# Designing a minibinder against a DUF192 domain-containing protein

The target is a DUF192 domain-containing protein from the Terrabacteria group.

Target sequence: MARPRAVHERTGKVLAEELEVPRTIFGRGIGLMFRRELEPGRGMWINPCEGGSITMVFMRFAIDAVFLDRNERVKKVYTRLPPWWGVVWFVWGAQSVLELPAGSTADMDLQAGDQIRIA

Starting binder sequence: GYEKKFMKAHKKSAKKAAASDSPKDIVKEFLNVQKAGGFKMTAKQFKQLLADKKNKANVIDFFKDEAKETREKGGNKDIAILYEKLLKIALASN

Backbone model:
């Protein structure tokens, strides 16, 4: 099965060309930890994201995070979460999160409620 | 802020690990670093992580590069030692 793509519906801009979708609780917990890098156009869709939170412990690079509700509408966007000490405590109502290379959300004008197409 | 608190915890764990020759103590201090970052992983889960070939390779690369980069930047010596010791443990796993 091809890895899904993420597109910001309102602008038509592509957030990610190819998303990894971890299928296990442990895989979602590890996420992008320990990896050397994340190529532009790549990302990870963590679904579900329990607790609506992120830790950057054991991360080697910064990320942009787009939290989504159960309908894949934007709840909140965090930009350039730093490796090691970046943290998101709680995003109420979030079902999933897109973890993308830092800068991926730049100039996209992502607003709460915006539809993200993931297919 | 949180950055300073995390860095203090990282250095504290590294100091304890640098003073120990016990693999269990070294792994415990590594897992204490992740607790300071808000992630919970048990020693059993860490062993499971290393049992998977792909995850083991990523973790070895991470420990190696973290140790090397810390020394090259003139960073905290105990942090470099922590990751050098963890590298030895990971290479010896299985």
């Amino acid at each position: 099965m091809a890895r899904p793509r993420a597109v910001h519906e309102r602008t038509g801009k592509v957030l990610a060309e190819e998303l990894e979708v971890p299928r296990t609780i442990f895989g979602r917990g590890i996420g992008l930890m320990f990896r050397r890098e994340l190529e532009p156009g790549r990302g990870m869709w963590i679904n579900p994201c329990e607790g609506g939170s992120i830790t950057m412990v054991f991360m080697r690079f910064a990320i942009d995070a787009v939290f989504l509700d159960r309908n894949e509408r934007v709840k909140k966007v965090y930009t350039r979460l730093p490796p090691w000490w970046g943290v998101v405590w709680f995003v109420w109502g979030a079902q999933s999160v897109l973890e993308l290379p830092a800068g991926s959300t730049a100039d996209m004008d992502l607003q709460a409620g915006d539809q993200i197409r993931i297919a | 802020g949180y950055e300073k608190k995390f860095m203090k915890a990282h250095k504290k764990s590294a100091k304890k690990a640098a003073a120990s020759d016990s693999p269990k103590d070294i792994v415990k201090e590594f897992l204490n670093v992740q607790k300071a970052g808000g992630f919970k992983m048990t020693a059993k889960q860490f062993k499971q992580l290393l049992a998977d070939k792909k995850n083991k390779a990523n973790v070895i690369d991470f420990f190696k590069d973290e140790a090397k980069e810390t020394r090259e930047k003139g960073g905290n010596k105990d942090i470099a030692i922590l990751y050098e010791k963890l590298l030895k443990i990971a290479l010896a796993s299985n």

All structures and binding outcomes here are computed predictions, and none has been measured in an experiment.

## Candidate 1: Tyr83→Ile

Problem: Determine whether predicted binding rises after Tyr83→Ile in the starting binder.

Solution: No, it is predicted to fall. Tyr83, in binder helix 5, only grazes target Trp84, and the smaller isoleucine makes no steady contact with the target. Binder His10 also loses its contact with Trp84, so the tyrosine may help organise this patch. The starting design remains the current lead.

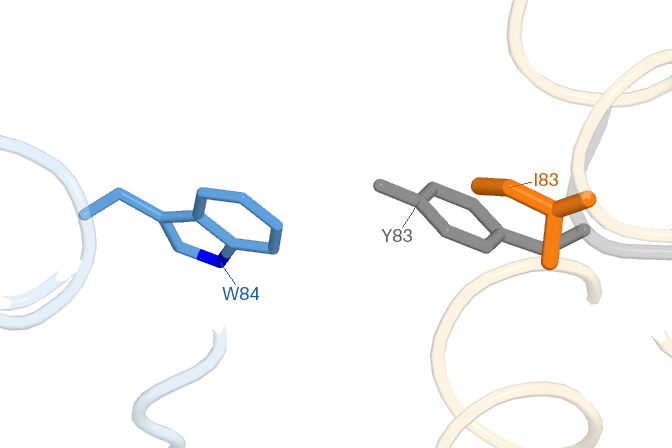
Binder Tyr83→Ile near target Trp84, with the old side chain in gray, the new one in orange and the target in blue. The close-ups each come from a single predicted structure, whose polar contacts are dashed; a bond that most other predictions lack is treated as absent in the text.

## Candidate 2: Gln34→Met

Problem: Is Gln34→Met worth making in the binder?

Solution: Probably, yes: a large gain in binding is predicted. Both side chains rest against target Phe58 from helix 2, but methionine replaces a polar amide with a flexible, nonpolar chain that plausibly suits the ring better. Elsewhere, binder Phe39 and Met41 now reach target Phe26, and binder Asn58 meets target Arg35. This candidate becomes the current lead.

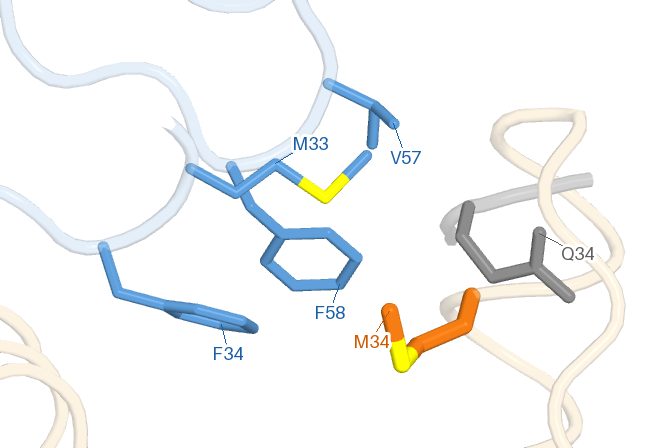
Binder Gln34→Met beside target Met33, Phe34, Val57 and Phe58.

## Candidate 3: Ser93→Ala

Problem: How does Ser93→Ala affect the binder's recognition of the target?

Solution: Predicted recognition looks essentially the same. Position 93 lies in a loop at the binder's far end, where neither serine nor alanine holds a target contact, so the hydroxyl probably has little to contribute. The current lead keeps Ser93.

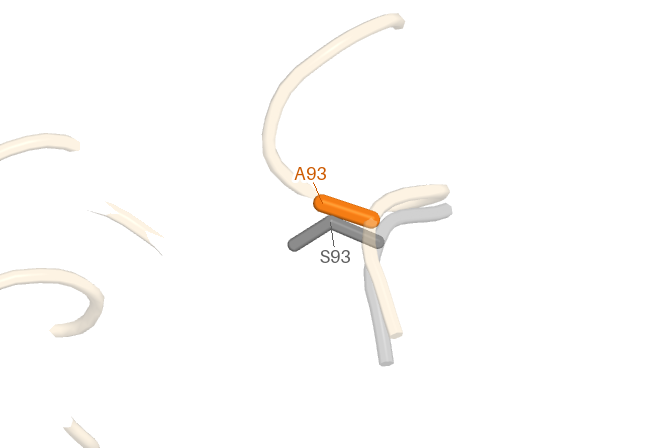
Binder Ser93→Ala, with no target residue near enough to be drawn.

## Candidate 4: Gln45→Val + Phe62→Val

Problem: Determine whether predicted binding rises after Gln45→Val + Phe62→Val.

Solution: No, it is predicted to fall. In binder helix 3, Val45 touches target Phe26 as glutamine does. In helix 4, Phe62 spans target Phe34, Phe58, Arg60 and Trp84, whereas valine no longer reaches Trp84.

Binder Phe30 loses target Phe34, and binder Phe39 and Met41 lose target Phe26. New contacts, including a hydrogen bond from binder Glu66 to Trp84, apparently do not compensate. Removing the large ring is a likely cause, though the two changes are not separated. Neither is kept.

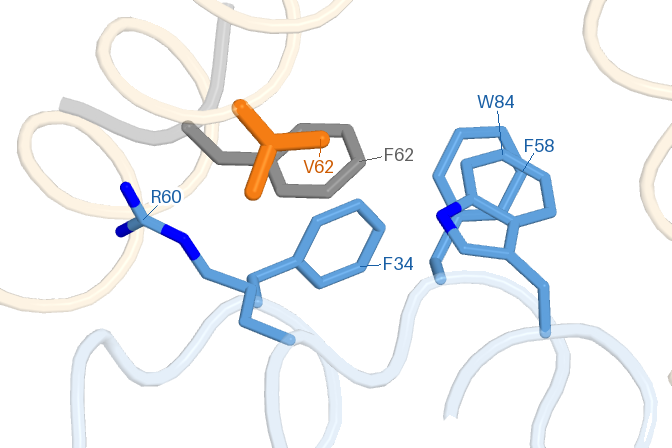
Binder Phe62→Val among target Phe34, Phe58, Arg60 and Trp84.

## Candidate 5: Met34→His

Problem: Would Met34→His be worthwhile for the binder?

Solution: Probably not; binding is predicted to fall. Histidine still touches target Phe58, but its rigid, polar ring may suit that nonpolar surface less well. Binder Phe39 loses target Phe26, although binder Tyr2 and His10 pick up target Trp89 and Trp84, respectively. The current lead keeps Met34.

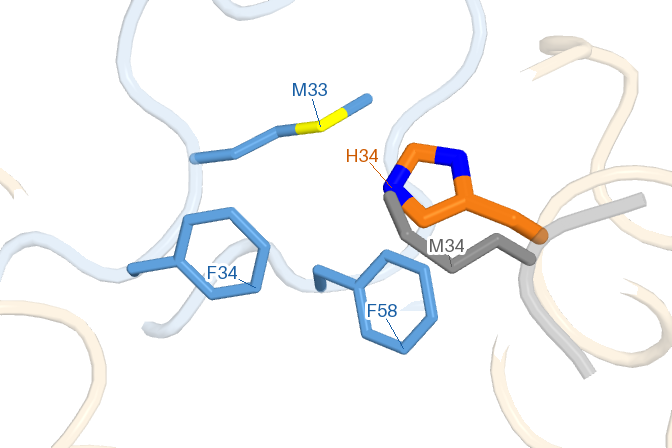
Binder Met34→His beside target Met33, Phe34 and Phe58.

## Candidate 6: Glu3→Ile

Problem: What does Glu3→Ile do to recognition of the target?

Solution: Recognition is predicted to improve. Position 3, in binder helix 1, lies against target Trp85 before and after the change. A branched hydrocarbon is probably a better partner for the broad indole ring than a charged carboxylate. Next door, binder Tyr2 gains a hydrogen bond to target Thr55 and a contact with target Trp89, while binder His10 regains target Trp84. The current lead now carries Ile3 and Met34.

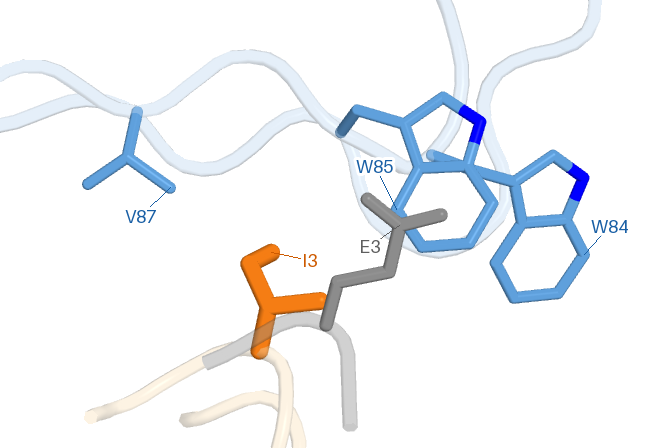
Binder Glu3→Ile beside target Trp84, Trp85 and Val87.

## Candidate 7: Val33→Leu + Asn58→Met

Problem: Determine whether predicted binding rises after Val33→Leu + Asn58→Met.

Solution: No, the prediction stays flat. Leu33 in binder helix 2 keeps valine's contact with target Phe58, and Met58 in helix 4 keeps asparagine's contacts with target Phe34 and Arg35. Binder Phe6 additionally reaches target Phe58, but the two larger side chains find no new partners themselves. Neither change is carried forward.

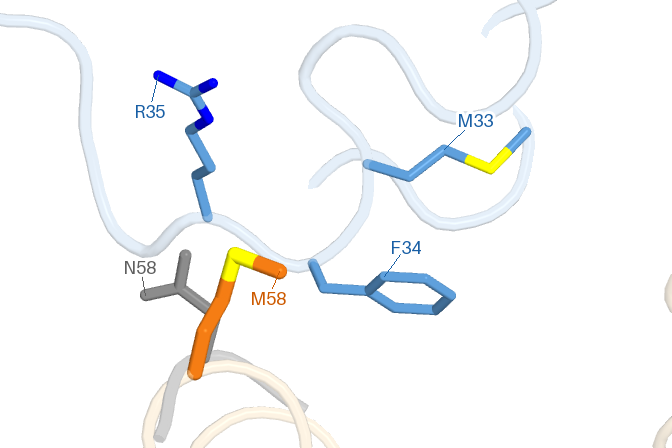
Binder Asn58→Met near target Met33, Phe34 and Arg35.

## Candidate 8: Asn58→Arg

Problem: Is Asn58→Arg worth adding to the binder?

Solution: Not for binding; no change is expected. Asparagine touches target Phe34 and Arg35, while arginine touches only Arg35 and brings two positive charges close together. That looks unfavorable, and the contacts do not explain why no penalty appears. The current lead keeps Asn58.

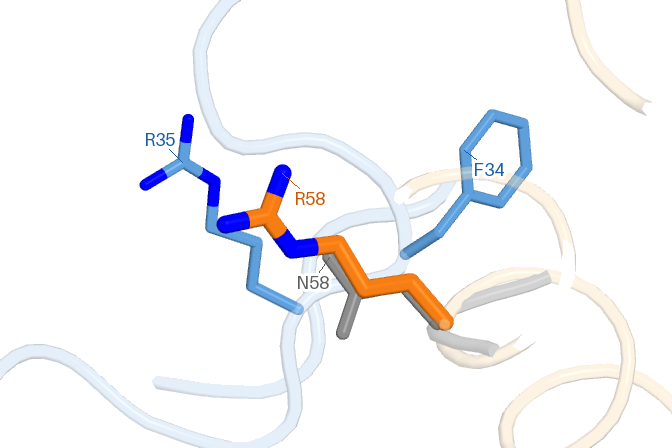
Binder Asn58→Arg beside target Phe34 and Arg35.

## Candidate 9: Glu66→His

Problem: How well does the binder recognise the target after Glu66→His?

Solution: Modelled recognition is about the same. Either side chain leans on target Trp84 from helix 4, suggesting that this contact does not need a negative charge. Binder Leu49 gains target Phe34 and binder Tyr83 gains target Phe58, while binder Tyr2 loses its hydrogen bond to target Thr55. Glu66 stays.

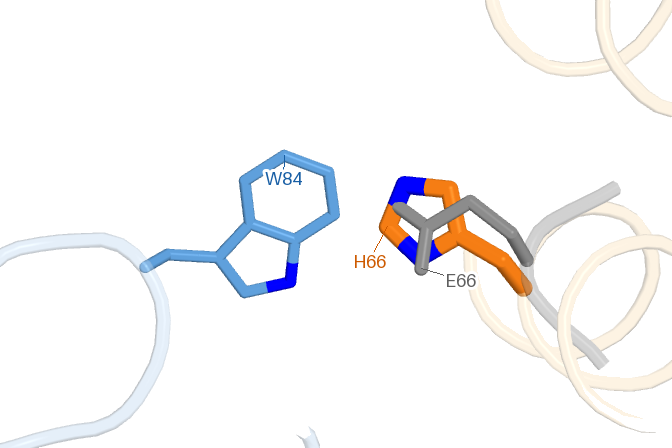
Binder Glu66→His next to target Trp84.

## Candidate 10: Phe62→Ile + Asp65→Glu

Problem: Determine whether predicted binding rises after Phe62→Ile + Asp65→Glu.

Solution: No, it is predicted to fall sharply. In the current lead, Phe62 contacts target Phe34, Phe58, Arg60 and Trp84, and binder Asp65 forms salt bridges with target Arg36 and Arg60. The changed binder cannot be placed reliably on the target, so its contacts are unknown. Isoleucine removes a broad ring, and glutamate holds the same charge one carbon farther out; either could upset the fit of helix 4. Both changes are dropped.

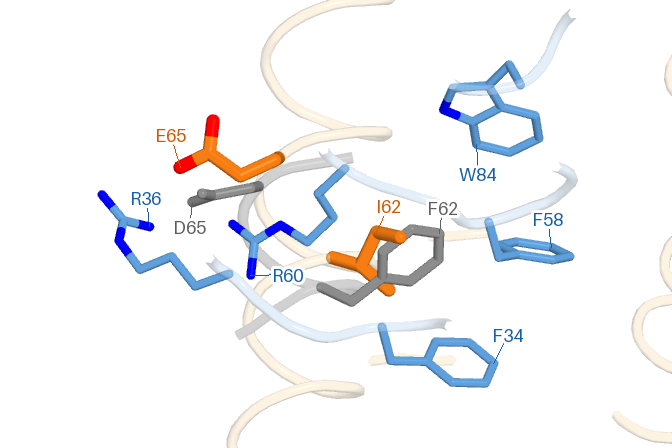
Binder Phe62→Ile + Asp65→Glu with target Phe34, Arg36, Phe58, Arg60 and Trp84.

## Candidate 11: Met34→Trp

Problem: Would Met34→Trp pay off in the binder?

Solution: Not for binding, which is expected to stay level. In the current lead, methionine touches target Phe34 and Phe58. Tryptophan keeps both and adds target Ile30 and Met33, but binder Phe39 loses its contact with Ile30. The big ring may partly take over surface that the binder already covers. Met34 is retained.

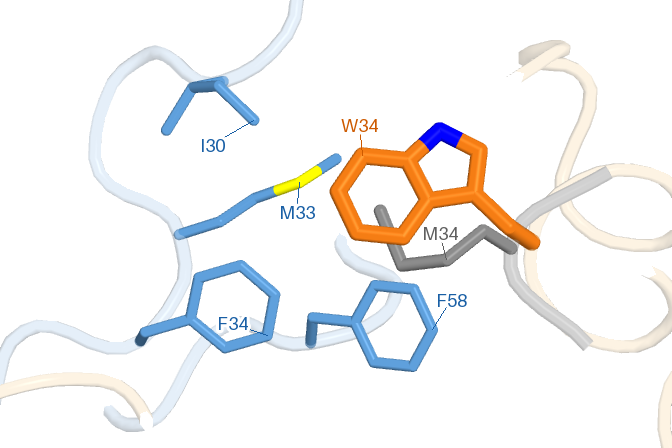
Binder Met34→Trp among target Ile30, Met33, Phe34 and Phe58.

## Candidate 12: Asn58→Ala

Problem: What is the effect of binder Asn58→Ala on recognition?

Solution: Recognition is predicted to suffer. Asparagine lies against target Phe34 and Arg35, whereas alanine only brushes target Phe34 and Arg60. Since methionine and arginine are tolerated here, enough length to reach Arg35 seems to matter more than a particular chemical group. The current lead is unchanged.

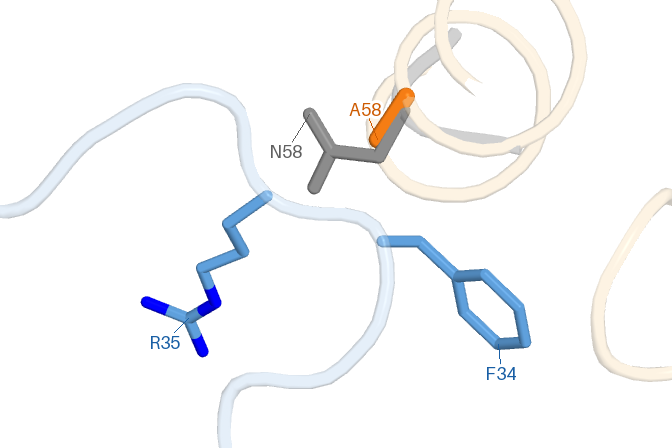
Binder Asn58→Ala near target Phe34 and Arg35.

## Candidate 13: Lys54→Asn + Val59→Asp

Problem: Determine whether predicted binding rises after Lys54→Asn + Val59→Asp.

Solution: No, a steep fall is predicted. In helix 4 of the current lead, Lys54 sits near the like charge of target Arg35, and binder Val59 rests on target Phe34. No trustworthy bound arrangement emerges after the changes. Removing the lysine should ease repulsion, so a carboxylate beside the nonpolar ring is the likelier cause, although neither change is tested alone. Neither is kept.

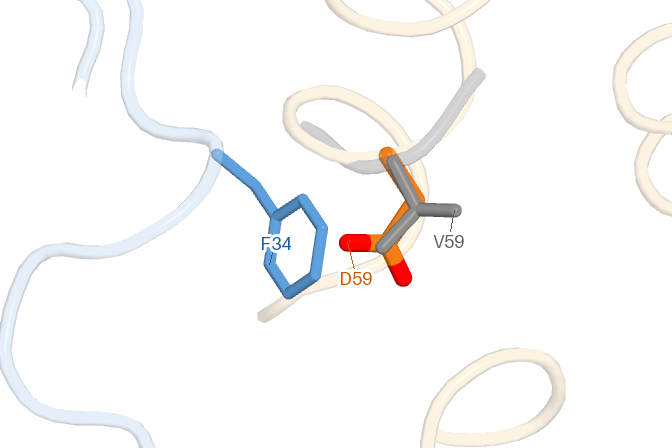
Binder Val59→Asp with target Phe34.

## Candidate 14: Ile3→Arg + Phe62→Val

Problem: Is the pair Ile3→Arg + Phe62→Val worth making?

Solution: Probably not; weaker binding is predicted. Binder Arg3 still lies against target Trp85, but puts a charge back beside the ring. Binder Val62 again keeps target Phe34, Phe58 and Arg60 while losing Trp84. A few contacts form elsewhere, but the losses include binder Phe30 against target Phe34 and the hydrogen bond from binder Tyr2 to target Thr55. Either change could contribute, and the current lead keeps Ile3 and Phe62.

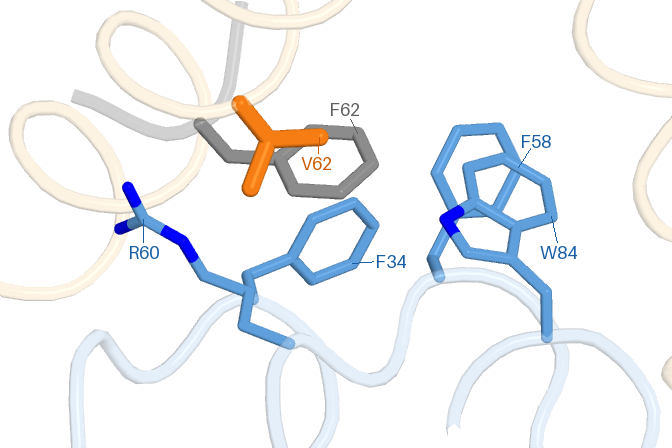
Binder Phe62→Val beside target Phe34, Phe58, Arg60 and Trp84.

## Candidate 15: Val59→Leu

Problem: How does recognition of the target respond to Val59→Leu?

Solution: It looks essentially the same in the prediction. Leucine preserves valine's contact with target Phe34, and binder Ile3 gains a contact with target Val87. The site appears to accept an extra carbon on a nonpolar side chain without rewarding it. Val59 stays.

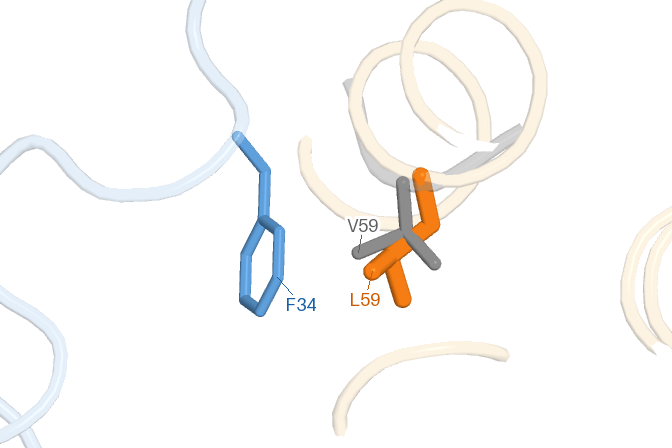
Binder Val59→Leu next to target Phe34.

## Candidate 16: Met34→Leu

Problem: Determine whether predicted binding rises after Met34→Leu in the binder.

Solution: No, it is predicted to fall. Methionine reaches target Phe34 and Phe58, while leucine touches only Phe58. Both side chains are nonpolar and similar in size, so leucine's branched shape may be the poorer fit. The current lead keeps Met34.

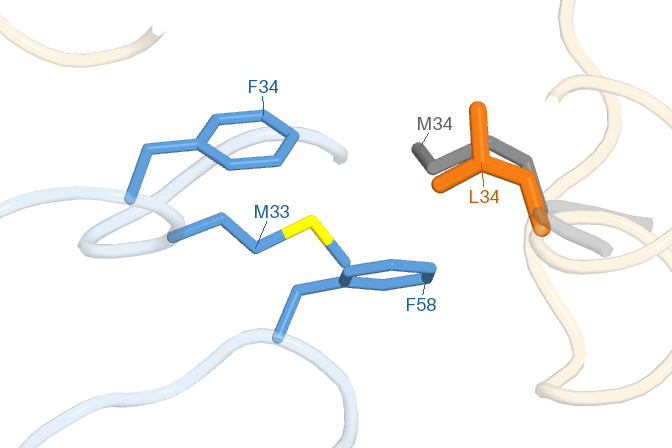
Binder Met34→Leu beside target Met33, Phe34 and Phe58.

## Candidate 17: Met34→Ala + Gln45→Asp

Problem: Would Met34→Ala + Gln45→Asp be worthwhile for the binder?

Solution: Probably, yes. A gain in binding is predicted. Alanine keeps target Phe58 but gives up target Phe34, and aspartate touches target Phe26 as glutamine does. Binder Gln48 gains Phe26 and binder Leu49 gains Phe34, while binder Met41 loses Phe26 and binder Tyr2 loses its hydrogen bond to target Thr55.

Helix 3 may settle more favorably against the two rings, but the contacts do not clearly explain the gain, and neither change can take the credit alone. Both join Ile3 in the current lead.

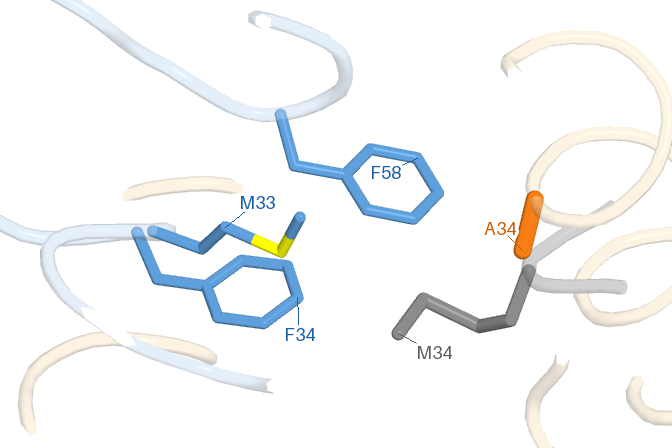
Binder Met34→Ala beside target Met33, Phe34 and Phe58.

## Candidate 18: Gly37→Asp + Val59→Ile

Problem: What does Gly37→Asp + Val59→Ile do to recognition of the target?

Solution: Predicted recognition suffers greatly. Gly37, in binder helix 2, makes a backbone hydrogen bond to target Thr55. Aspartate also bonds to Thr55 and adds contact with target Val57, while binder Ile59 keeps valine's contact with target Phe34. These contacts show no obvious loss. Because position 59 tolerates leucine, suspicion falls on crowding a charge into glycine's close approach, though this remains an inference. Neither change is kept.

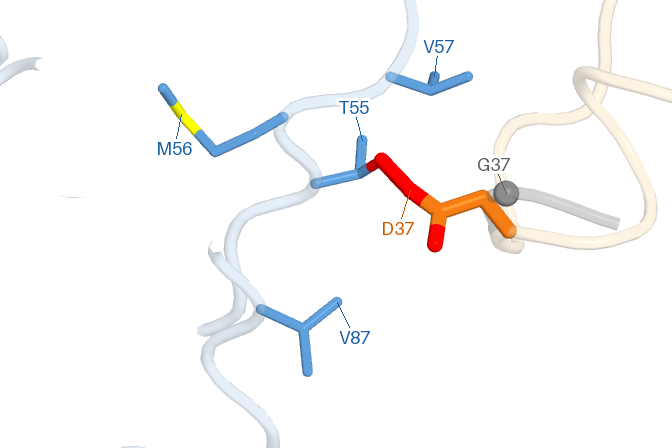
Binder Gly37→Asp near target Thr55, Met56, Val57 and Val87.

## Candidate 19: Ala34→Thr + Gly37→Tyr

Problem: Determine whether predicted binding rises after Ala34→Thr + Gly37→Tyr.

Solution: No, it is predicted to fall. Threonine keeps alanine's contact with target Phe58. Tyrosine preserves the backbone hydrogen bond to target Thr55 and reaches target Val57, Trp84 and Trp85, and binder Tyr2 gains a hydrogen bond to the Trp85 backbone.

However, binder Phe6 loses Val57 and Trp84, and binder Val33 loses target Phe58. The new ring may displace useful packing, though threonine could also contribute. The current lead is unchanged.

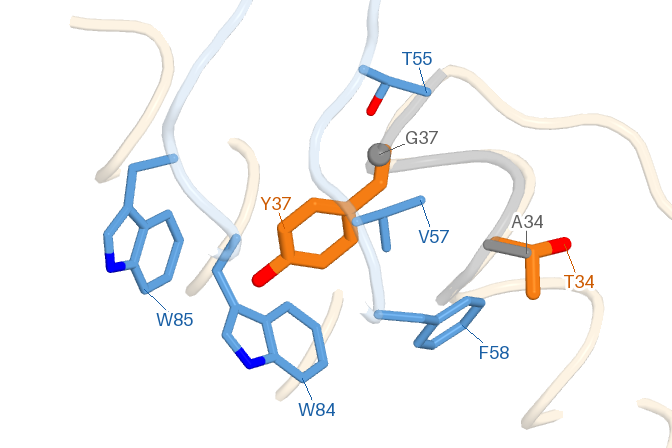
Binder Ala34→Thr + Gly37→Tyr with target Thr55, Val57, Phe58, Trp84 and Trp85.

## The final design: Glu3→Ile + Gln34→Ala + Gln45→Asp

Candidate 17 is the best of the series, with a confidently modelled interface and far better predicted binding than the start.

Final binder sequence: GYIKKFMKAHKKSAKKAAASDSPKDIVKEFLNVAKAGGFKMTAKDFKQLLADKKNKANVIDFFKDEAKETREKGGNKDIAILYEKLLKIALASN

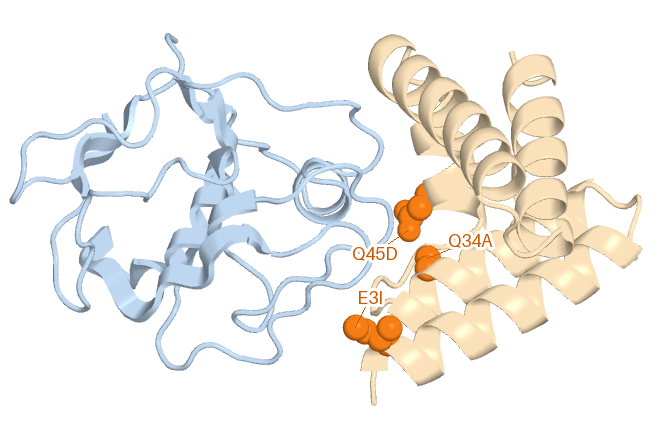
The whole final complex, with the target in pale blue, the binder in pale orange and side chains that differ from the start as orange spheres.

## What this target wants from a binder

The predictions favor largely nonpolar cover for two aromatic patches. Binder Tyr2, Ile3, Phe6, Met7 and His10 cover target Trp84, Trp85, Val87 and Trp89, with isoleucine preferred to glutamate at position 3. Binder Phe30, Val33, Ala34, Leu49 and Val59 cover target Phe26, Phe34 and Phe58. The ring of binder Phe62 links the patches, and acidic binder Asp61 and Asp65 pair with target Arg36 and Arg60.

At binder position 34, fit seems to matter more than size. Methionine and tryptophan fare alike, glutamine, histidine and leucine trail methionine, and alanine does best when accompanied by Asp45. Binder position 58 favors a side chain long enough to reach target Arg35, and position 59 accepts valine or leucine.

On the evidence of paired changes only, the predictions favor keeping binder Gly37 and Phe62, and avoiding charge or bulk at position 37, smaller aliphatic side chains at position 62 and a carboxylate at position 59.